An aspartate on one strand of the target, a bacterial SH3 domain-containing protein, sat ringed by polar side chains from the starting nanobody. The structures here are models, and every effect on binding was computed rather than measured.

Target: MKALIILLLSFSPMISHAEDYCSSVSDKADTERAIIPSSDSGYKVSGKGRAYFYSAPDEKCAIKNLFIIPGDLVNASADYNNYTYIMYFTKDGKDVEGWVKSNQLTPTGTGIGPSDNN

Starting nanobody: QVQLQESGGGLVQSGGSLRLSCAASRNASRIRSMGWYRQAPGNQRELVASIMIDGFIYYVDSVKGRFTISRDIAENTVYLQMNSLNPEDTAVYYCKGIAPPAGYLVDYWGKGTQVTVSS

Folding the sequences together gives this model.
């Protein structure tokens, strides 16, 4: 039988493996994450250096050039696999969200952040 | 590709109410957050309200107590109930959604709906 059938089986070289991998990690995290109650959602970036955002809770899924710095206040919604899903509100009125390594965040003990008056 | 479609804008007298809706297209089951931004002529687009898939809600101070954001996750639809409107609320209101397409987080924007509050 001819090579024509083999060529149809090799359709996937156009797809980035990193995108497929991170999408599958994100899907699993969406079903398995531990929810953080709104009353406990206040966190700050702690330690030294930049805290990078991740598109999925995995080392391979870092988002290039997207980060927050120590002292920044965030609101956290979930934990999974030593990552915390957070929302950060910029001074110019935009929101940014994604996974951040949990060990770079410290709870403030409140739900107070850029969110409502809790 | 995710498509966001706003509805419910219009002209209303000061003190009146409007309800905005924003529906995401059928490929949007992965949208994490949805929210509303607004832009008046000559101003930056500003965040008004946001709701995360896990239920966290944010309002800008100028709308707290007057606006209520809510979400129907099953229909991928977000609502903004706007009460006690005043002329300063006049703007184009944009729906925003955040979803991870193929392992990345991406912002999606609607085309906007005009809200005009007359005195």
């Amino acid at each position: 039988m001819k090579a024509l059938i083999i060529l149809l089986l090799s359709f996937s070289p156009m797809i980035s493996h990193a995108e497929d991998y991170c999408s599958s990690v994100s899907d699993k995290a969406d079903t398995e994450r531990a929810i953080i109650p709104s009353s406990d959602s206040g966190y700050k970036v702690s330690g030294k250096g930049r805290a990078y955002f991740y598109s999925a809770p995995d080392e391979k899924c870092a988002i290039k050039n997207l980060f927050i710095i120590p002292g920044d206040l965030v609101n956290a919604s979930a934990d999974y696999n030593n990552y915390t899903y957070i929302m950060y509100f910029t001074k110019d009125g935009k929101d940014v969200e994604g996974w951040v390594k949990s060990n770079q965040l410290t709870p403030t003990g409140t739900g107070i952040g850029p969110s409502d008056n809790n | 590709q995710v498509q966001l479609q706003e509805s419910g804008g219009g002209l209303v007298q000061s003190g009146g109410s409007l309800r905005l809706s924003c529906a995401a297209s059928r490929n949007a089951s992965r949208i994490r957050s949805m929210g509303w931004y607004r832009q008046a002529p000559g101003n930056q687009r500003e965040l008004v309200a946001s709701i995360m898939i896990d239920g966290f809600i944010y309002y800008v101070d100028s709308v707290k107590g007057r606006f209520t954001i809510s979400r129907d996750i099953a229909e991928n639809t977000v609502y903004l109930q706007m009460n006690s409107l005043n002329p300063e609320d006049t703007a184009v209101y944009y729906c925003k959604g955040i979803a991870p397409p193929a392992g990345y987080l991406v912002d999606y924007w609607g085309k906007g709906t005009q809200v005009t509050v007359s005195s």

Numbering runs sequentially along each chain. That aspartate, Asp95, met the binder's Tyr37, Ser50 and Lys96. The binder's Arg30 and Arg32 paired with the target's Asp27 and Asp30, while CDR2 covered its Tyr85, Met87 and Phe89. Each mutant was built on the baseline, the best design so far, and all changes were to the binder.

The first mutant carried P100T and Y104I in CDR3, where Pro100 had grazed the target's Ser26 and Tyr104 its Ser55. The prediction came out about level, and the baseline stayed. Thr100 brushed Ser55 and Ile104 brushed the target's Ile63, apparently trading one marginal contact for another.

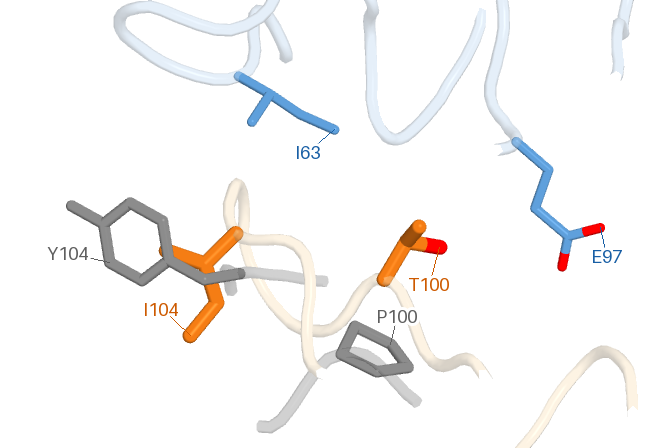
Y104I and P100T near the target's Ile63 and Glu97, with the old binder overlaid on the new pose, old side chains gray, new ones orange and target residues blue. Only one of the repeated predictions is pictured each time, with dashes for its possible hydrogen bonds; the description keeps to bonds found in a majority of the models.

S33V removed a CDR1 hydrogen bond to the target's Glu97, and Y58V replaced a CDR2 ring lying against its Phe89, Pro114 and Ser115. The predicted loss was large. No reliable pose emerged, and either the missing hydroxyl or the missing ring could have been responsible.

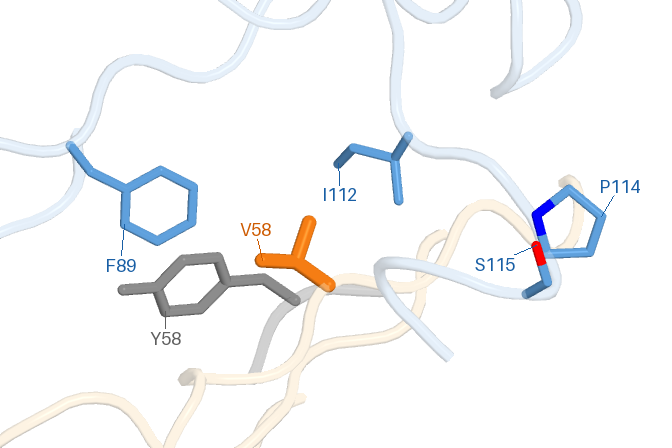
Y58V with the target's Phe89, Ile112, Pro114 and Ser115.

Next came D54E, G103T, Y104E and L105M. Asp54 had bonded to the target's Arg33 and Ser77 and touched its Ile35; Gly103's backbone bonded to its Ser55, Tyr104 grazed that serine, and Leu105 rested on its Ile63. This mutant came out ahead in the prediction and became the baseline. Glu54 kept the aspartate's partners and packed along Arg33, despite nearing the target's negative Asp30. Thr103 reached the target's Cys61, the binder's Ala102 took over the Ser55 bond, and Glu104 and Met105 made only light contact. Added packing may have helped, though no change could be credited alone.

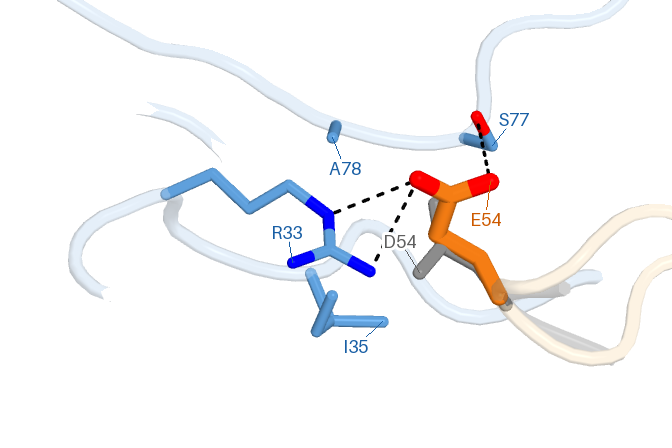
D54E among the target's Arg33, Ile35, Ser77 and Ala78.

I53V and I57V shortened CDR2 residues that had skimmed the target, Ile53 at Arg33 and Ile57 at Ile112 and Asn117. A predicted loss followed. Val57 actually packed against Asn117, while Thr103 left the target's Cys61. These mixed shifts offered no clear explanation.

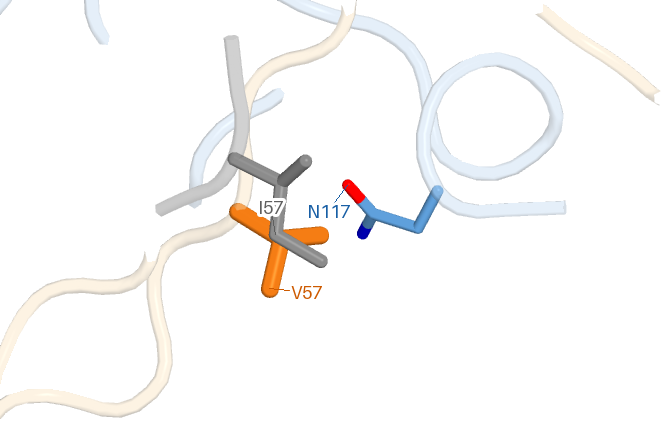
I57V beside the target's Asn117.

I53V returned with Y58D, altering the light touch on the target's Arg33 and the ring against its Phe89. The mutant fell far behind in the prediction, with no dependable pose. Since Val53 had docked before, suspicion fell on Asp58, a charge poorly suited to an aromatic neighbor.

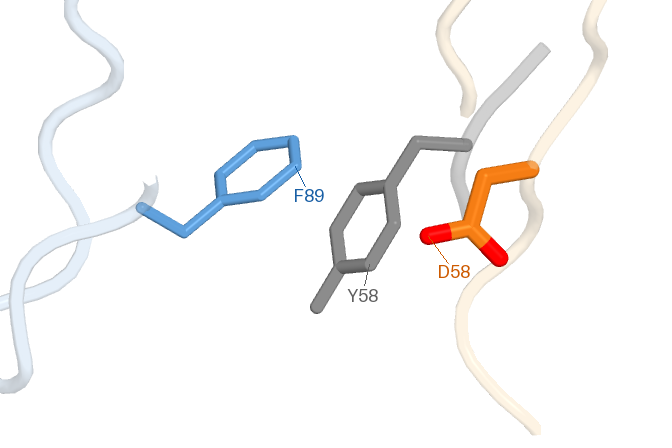
Y58D beside the target's Phe89.

S33G removed the side chain bonded to the target's Glu97, and E54D shortened the acid paired with its Arg33. The result was a large predicted loss and an unresolved pose. Asp54 had docked in the starting design, making the missing serine the likelier cause.

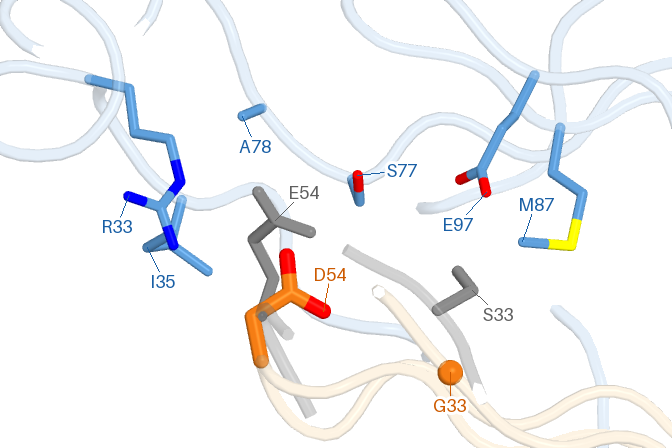
E54D and S33G with the target's Arg33, Ile35, Ser77 and Glu97.

Another mutant combined S33D, Y58F, Y59N and M105L. Ser33, Tyr58 and Tyr59 had met the target's Glu97, Phe89 and Asn117 respectively, while Met105 skimmed the surface around its Ile63 and Tyr85. It came out far behind in the prediction and could not be placed reliably. Repulsion between Asp33 and Glu97 was one plausible cause.

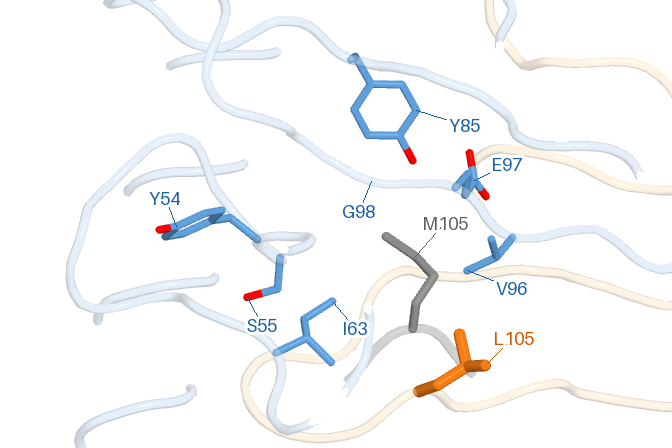
M105L near the target's Ser55, Ile63, Tyr85 and Glu97.

S33R and T103L enlarged the residues contacting the target's Glu97 and Cys61. The predicted loss was large. The new arginine formed salt bridges with the target's Asp95 and Glu97, and Leu103 met its Glu19, but the pose shifted and Tyr37 lost its contacts with the target's Lys94 and Asp95 backbone. Extra bulk may have outweighed the complementary charge.

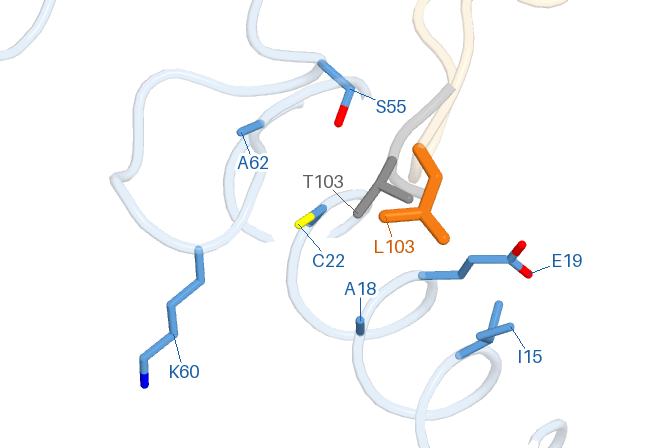
T103L near the target's Ala18, Glu19 and Cys22.

F56L and I98V trimmed two hydrophobic residues. Phe56 had touched the target's Ser41, Asn75, Phe89 and Ile112, and Ile98 its Glu97. A predicted gain made this the baseline. Leu56 packed against Asn75, Ser77 and Ile112, Val98 stayed on Glu97, and Glu54 reached the target's Ala78. The smaller pair perhaps let the binder seat more snugly.

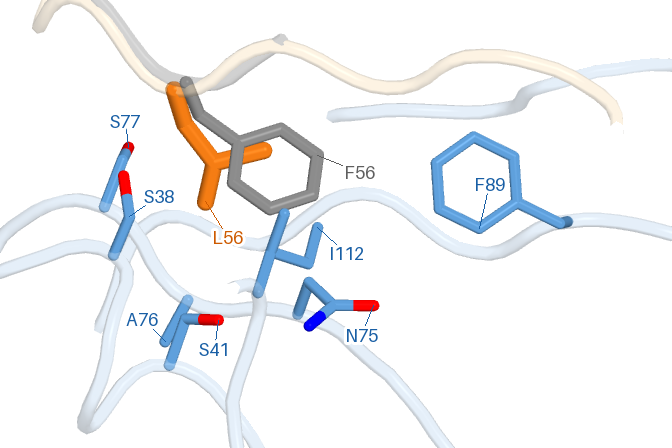
F56L among the target's Ser41, Asn75, Ser77, Phe89 and Ile112.

S33D, S50T, M52Y and P100D came together. Ser33 and Ser50 had bonded to the target's Glu97 and Asp95, Met52 lay on its Ser77, Tyr85 and Met87, and Pro100 on its Ser55. The prediction put this mutant far behind, without a credible pose. Added negative charge near an acidic site, or crowding by Tyr52, might have explained it.

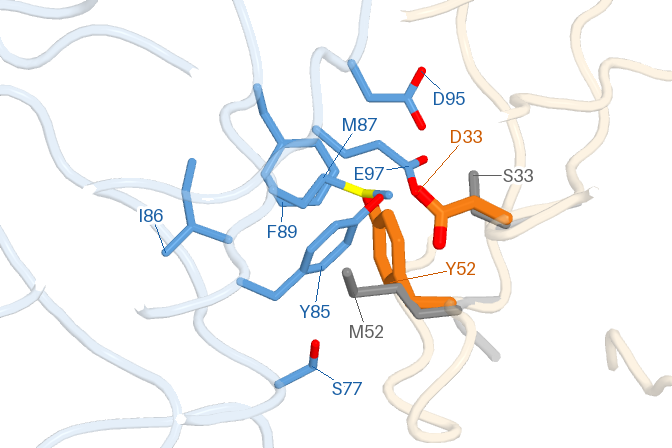
M52Y and S33D, overlaid on the earlier pose, with the target's Tyr85, Met87, Asp95 and Glu97.

E54D and T103G restored two starting residues, where Glu54 had spanned the target's Arg33, Ile35, Ser77 and Ala78 and Thr103 had touched its Cys61. The pair brought a predicted loss. Asp54 kept the salt bridge but missed Ala78, Gly103 left Cys61, and Ala102 lost its bond to the target's Ser55. At least one of the longer side chains therefore seemed useful.

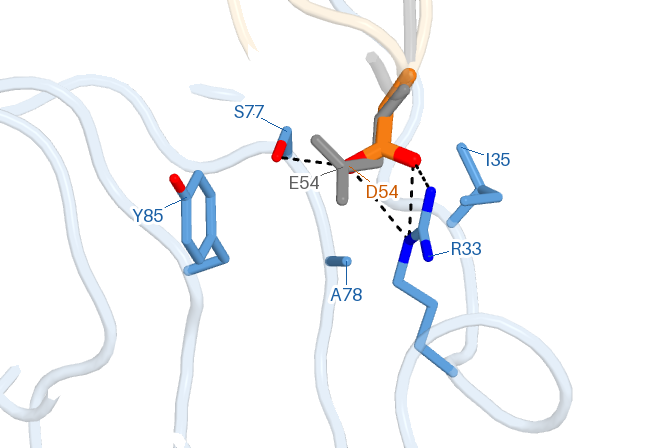
E54D with the target's Arg33, Ile35, Ser77 and Ala78.

E54D and T103G were then joined by V98G and E104Y, replacing a valine on the target's Glu97 and a glutamate grazing its Ser55 and Ile63. This time the predicted loss was large. Gly98 hardly reached Glu97, and neither Gly103 nor Tyr104 held a stable contact. The steeper drop implicated the added pair, perhaps through lost packing and a floppier CDR3.

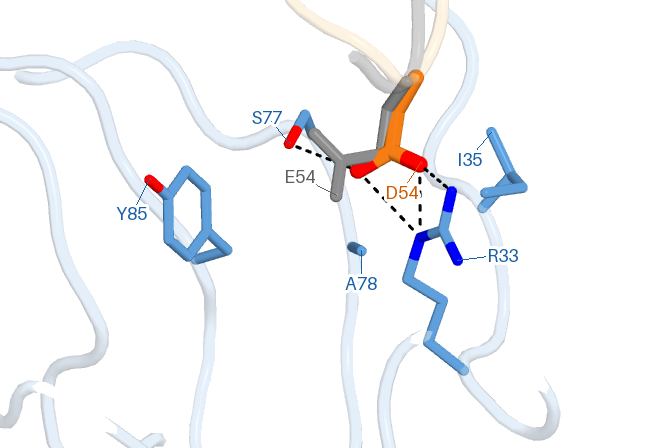
E54D near the target's Arg33, Ser77 and Tyr85.

R32S replaced an arginine that paired with the target's Asp30 and lay on its Tyr85, while T103I altered the Cys61 contact. The mutant finished far behind in the prediction. Ser32 bonded to the target's Tyr85 and Glu97, and Ile103 moved to its Ala18 and Glu19. Those contacts apparently could not replace the salt bridge and the threonine's fit.

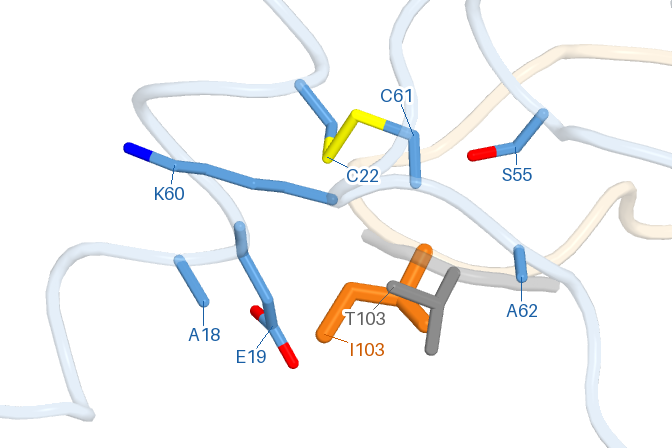
T103I near the target's Ala18, Glu19 and Cys61.

I53K and P101V changed residues that had only brushed the target, at Arg33 and Glu19 respectively. This mutant came out ahead in the prediction and became the baseline. Lys53 formed a salt bridge with the target's Asp30, Met105 packed on its Tyr85, and Val101 remained peripheral. The lysine plausibly offset the repulsion between Glu54 and Asp30, although it was never tested alone.

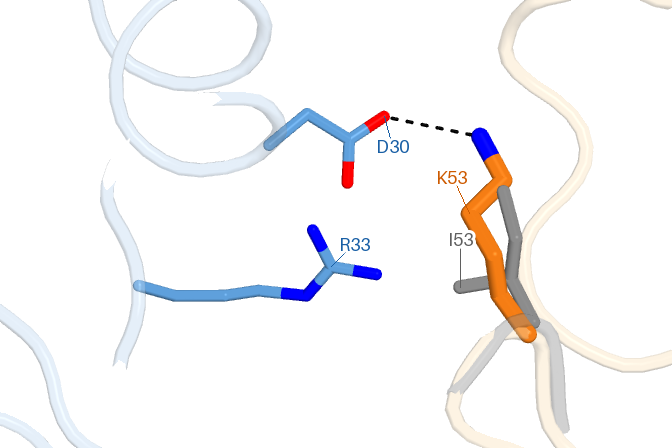
I53K beside the target's Asp30 and Arg33.

I57G and M105A cut back an isoleucine skimming the target's Ile112 and Asn117 and a methionine now resting on its Ser55, Ile63, Tyr85 and Glu97. A large predicted loss resulted. Ala105 merely grazed the target's Ile63 and Leu66, and Thr103 left its Cys61. Lost methionine packing was a likely contributor, and glycine may have loosened CDR2.

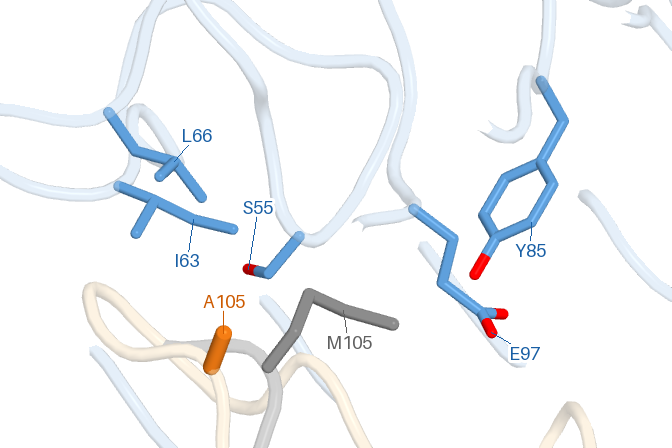
M105A among the target's Ser55, Ile63, Leu66, Tyr85 and Glu97.

R30L, S33D, Y59G and A102T altered contacts with the target's Asp27, Glu97, Asn117 and Glu19, in that order. The prediction left this mutant far behind. Thr102 kept the alanine's contacts, but Leu30 could form no salt bridge, Asp33 faced the like-charged Glu97, and Gly59 made no lasting contact. The binder's Tyr37 and Leu47 also lost bonds to the target's backbone, suggesting widespread disruption.

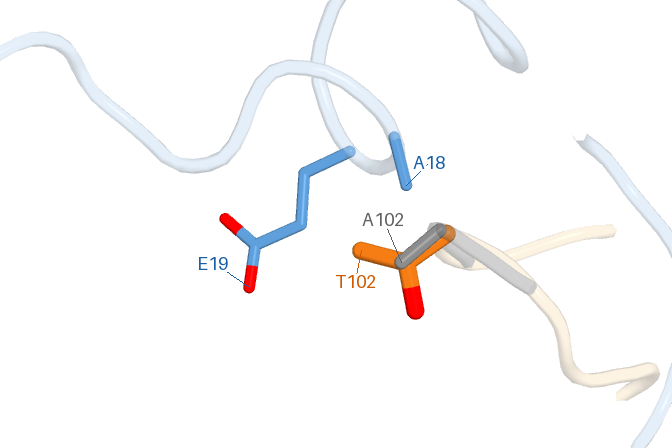
A102T beside the target's Ala18 and Glu19.

R30M, L56E, Y58L and P100R followed. Arg30 had paired with the target's Asp27, Leu56 lay on its Asn75 and Ile112, Tyr58 on its Phe89, and Pro100 on its Ser55. The predicted loss was large, and the pose uncertain. Removing a salt bridge and charging a packing position could both have hurt.

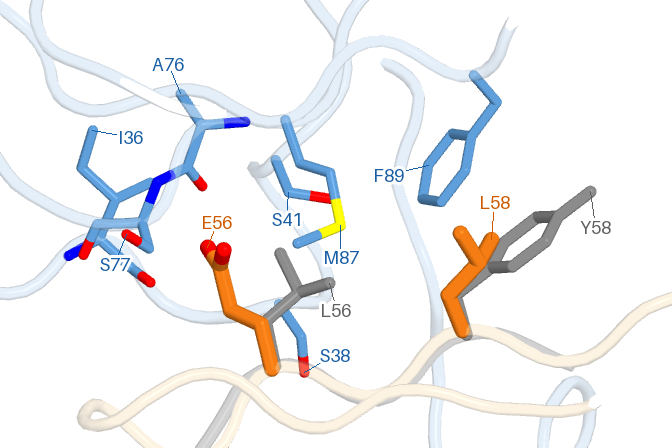
L56E and Y58L, overlaid on the earlier pose, with the target's Ser41, Ser77, Met87 and Phe89.

I57T, Y58V and Y59R rewrote the stretch facing the target's Ile112, Phe89 and Asn117, while K96G removed a lysine bound to its Asp95. This mutant came out far behind in the prediction. Val58 still touched Phe89, Thr57 bonded to Asn117, and Arg59 to the backbone of the target's Asp116 and Asn118. But Gly96 lost Asp95, and Tyr37 and Ser33 each gave up a hydrogen bond. New bonds at the edge seemingly could not repay a weakened center.

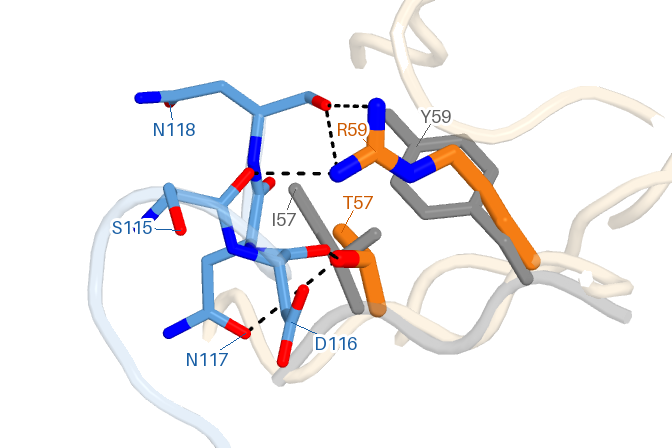
Y59R and I57T with the target's Ser115, Asp116, Asn117 and Asn118.

The best design carried I53K, D54E, F56L, I98V, P101V, G103T, Y104E and L105M. It stood far ahead of the start in the prediction, with a confidently modelled interface.

Final nanobody: QVQLQESGGGLVQSGGSLRLSCAASRNASRIRSMGWYRQAPGNQRELVASIMKEGLIYYVDSVKGRFTISRDIAENTVYLQMNSLNPEDTAVYYCKGVAPVATEMVDYWGKGTQVTVSS

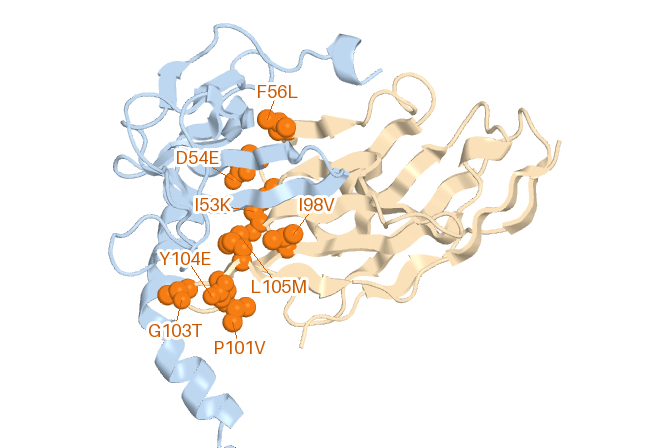
The final complex, target pale blue and binder pale orange, with side chains that differ from the start as orange spheres.

The predictions favored a polar center, with the binder's Tyr37, Ser50 and Lys96 around the target's Asp95 and a small hydroxyl, Ser33, at its Glu97. They favored positive side chains at binder positions 30, 32 and 53 for the target's Asp27 and Asp30, and glutamate at 54 for its Arg33. The preferred packing came from the binder's Met52 and Met105 around the target's Tyr85, Leu47 and Tyr58 on its Phe89, modest hydrophobic residues at 56 and 98, and threonine at 103 against its Cys61.

Because changes always came in groups, these preferences remained inferences. The predictions argued against replacing the binder's Ser33 or Tyr58, removing its positive charges, placing bulky hydrophobic residues at 103, or shrinking contact residues to glycine or alanine.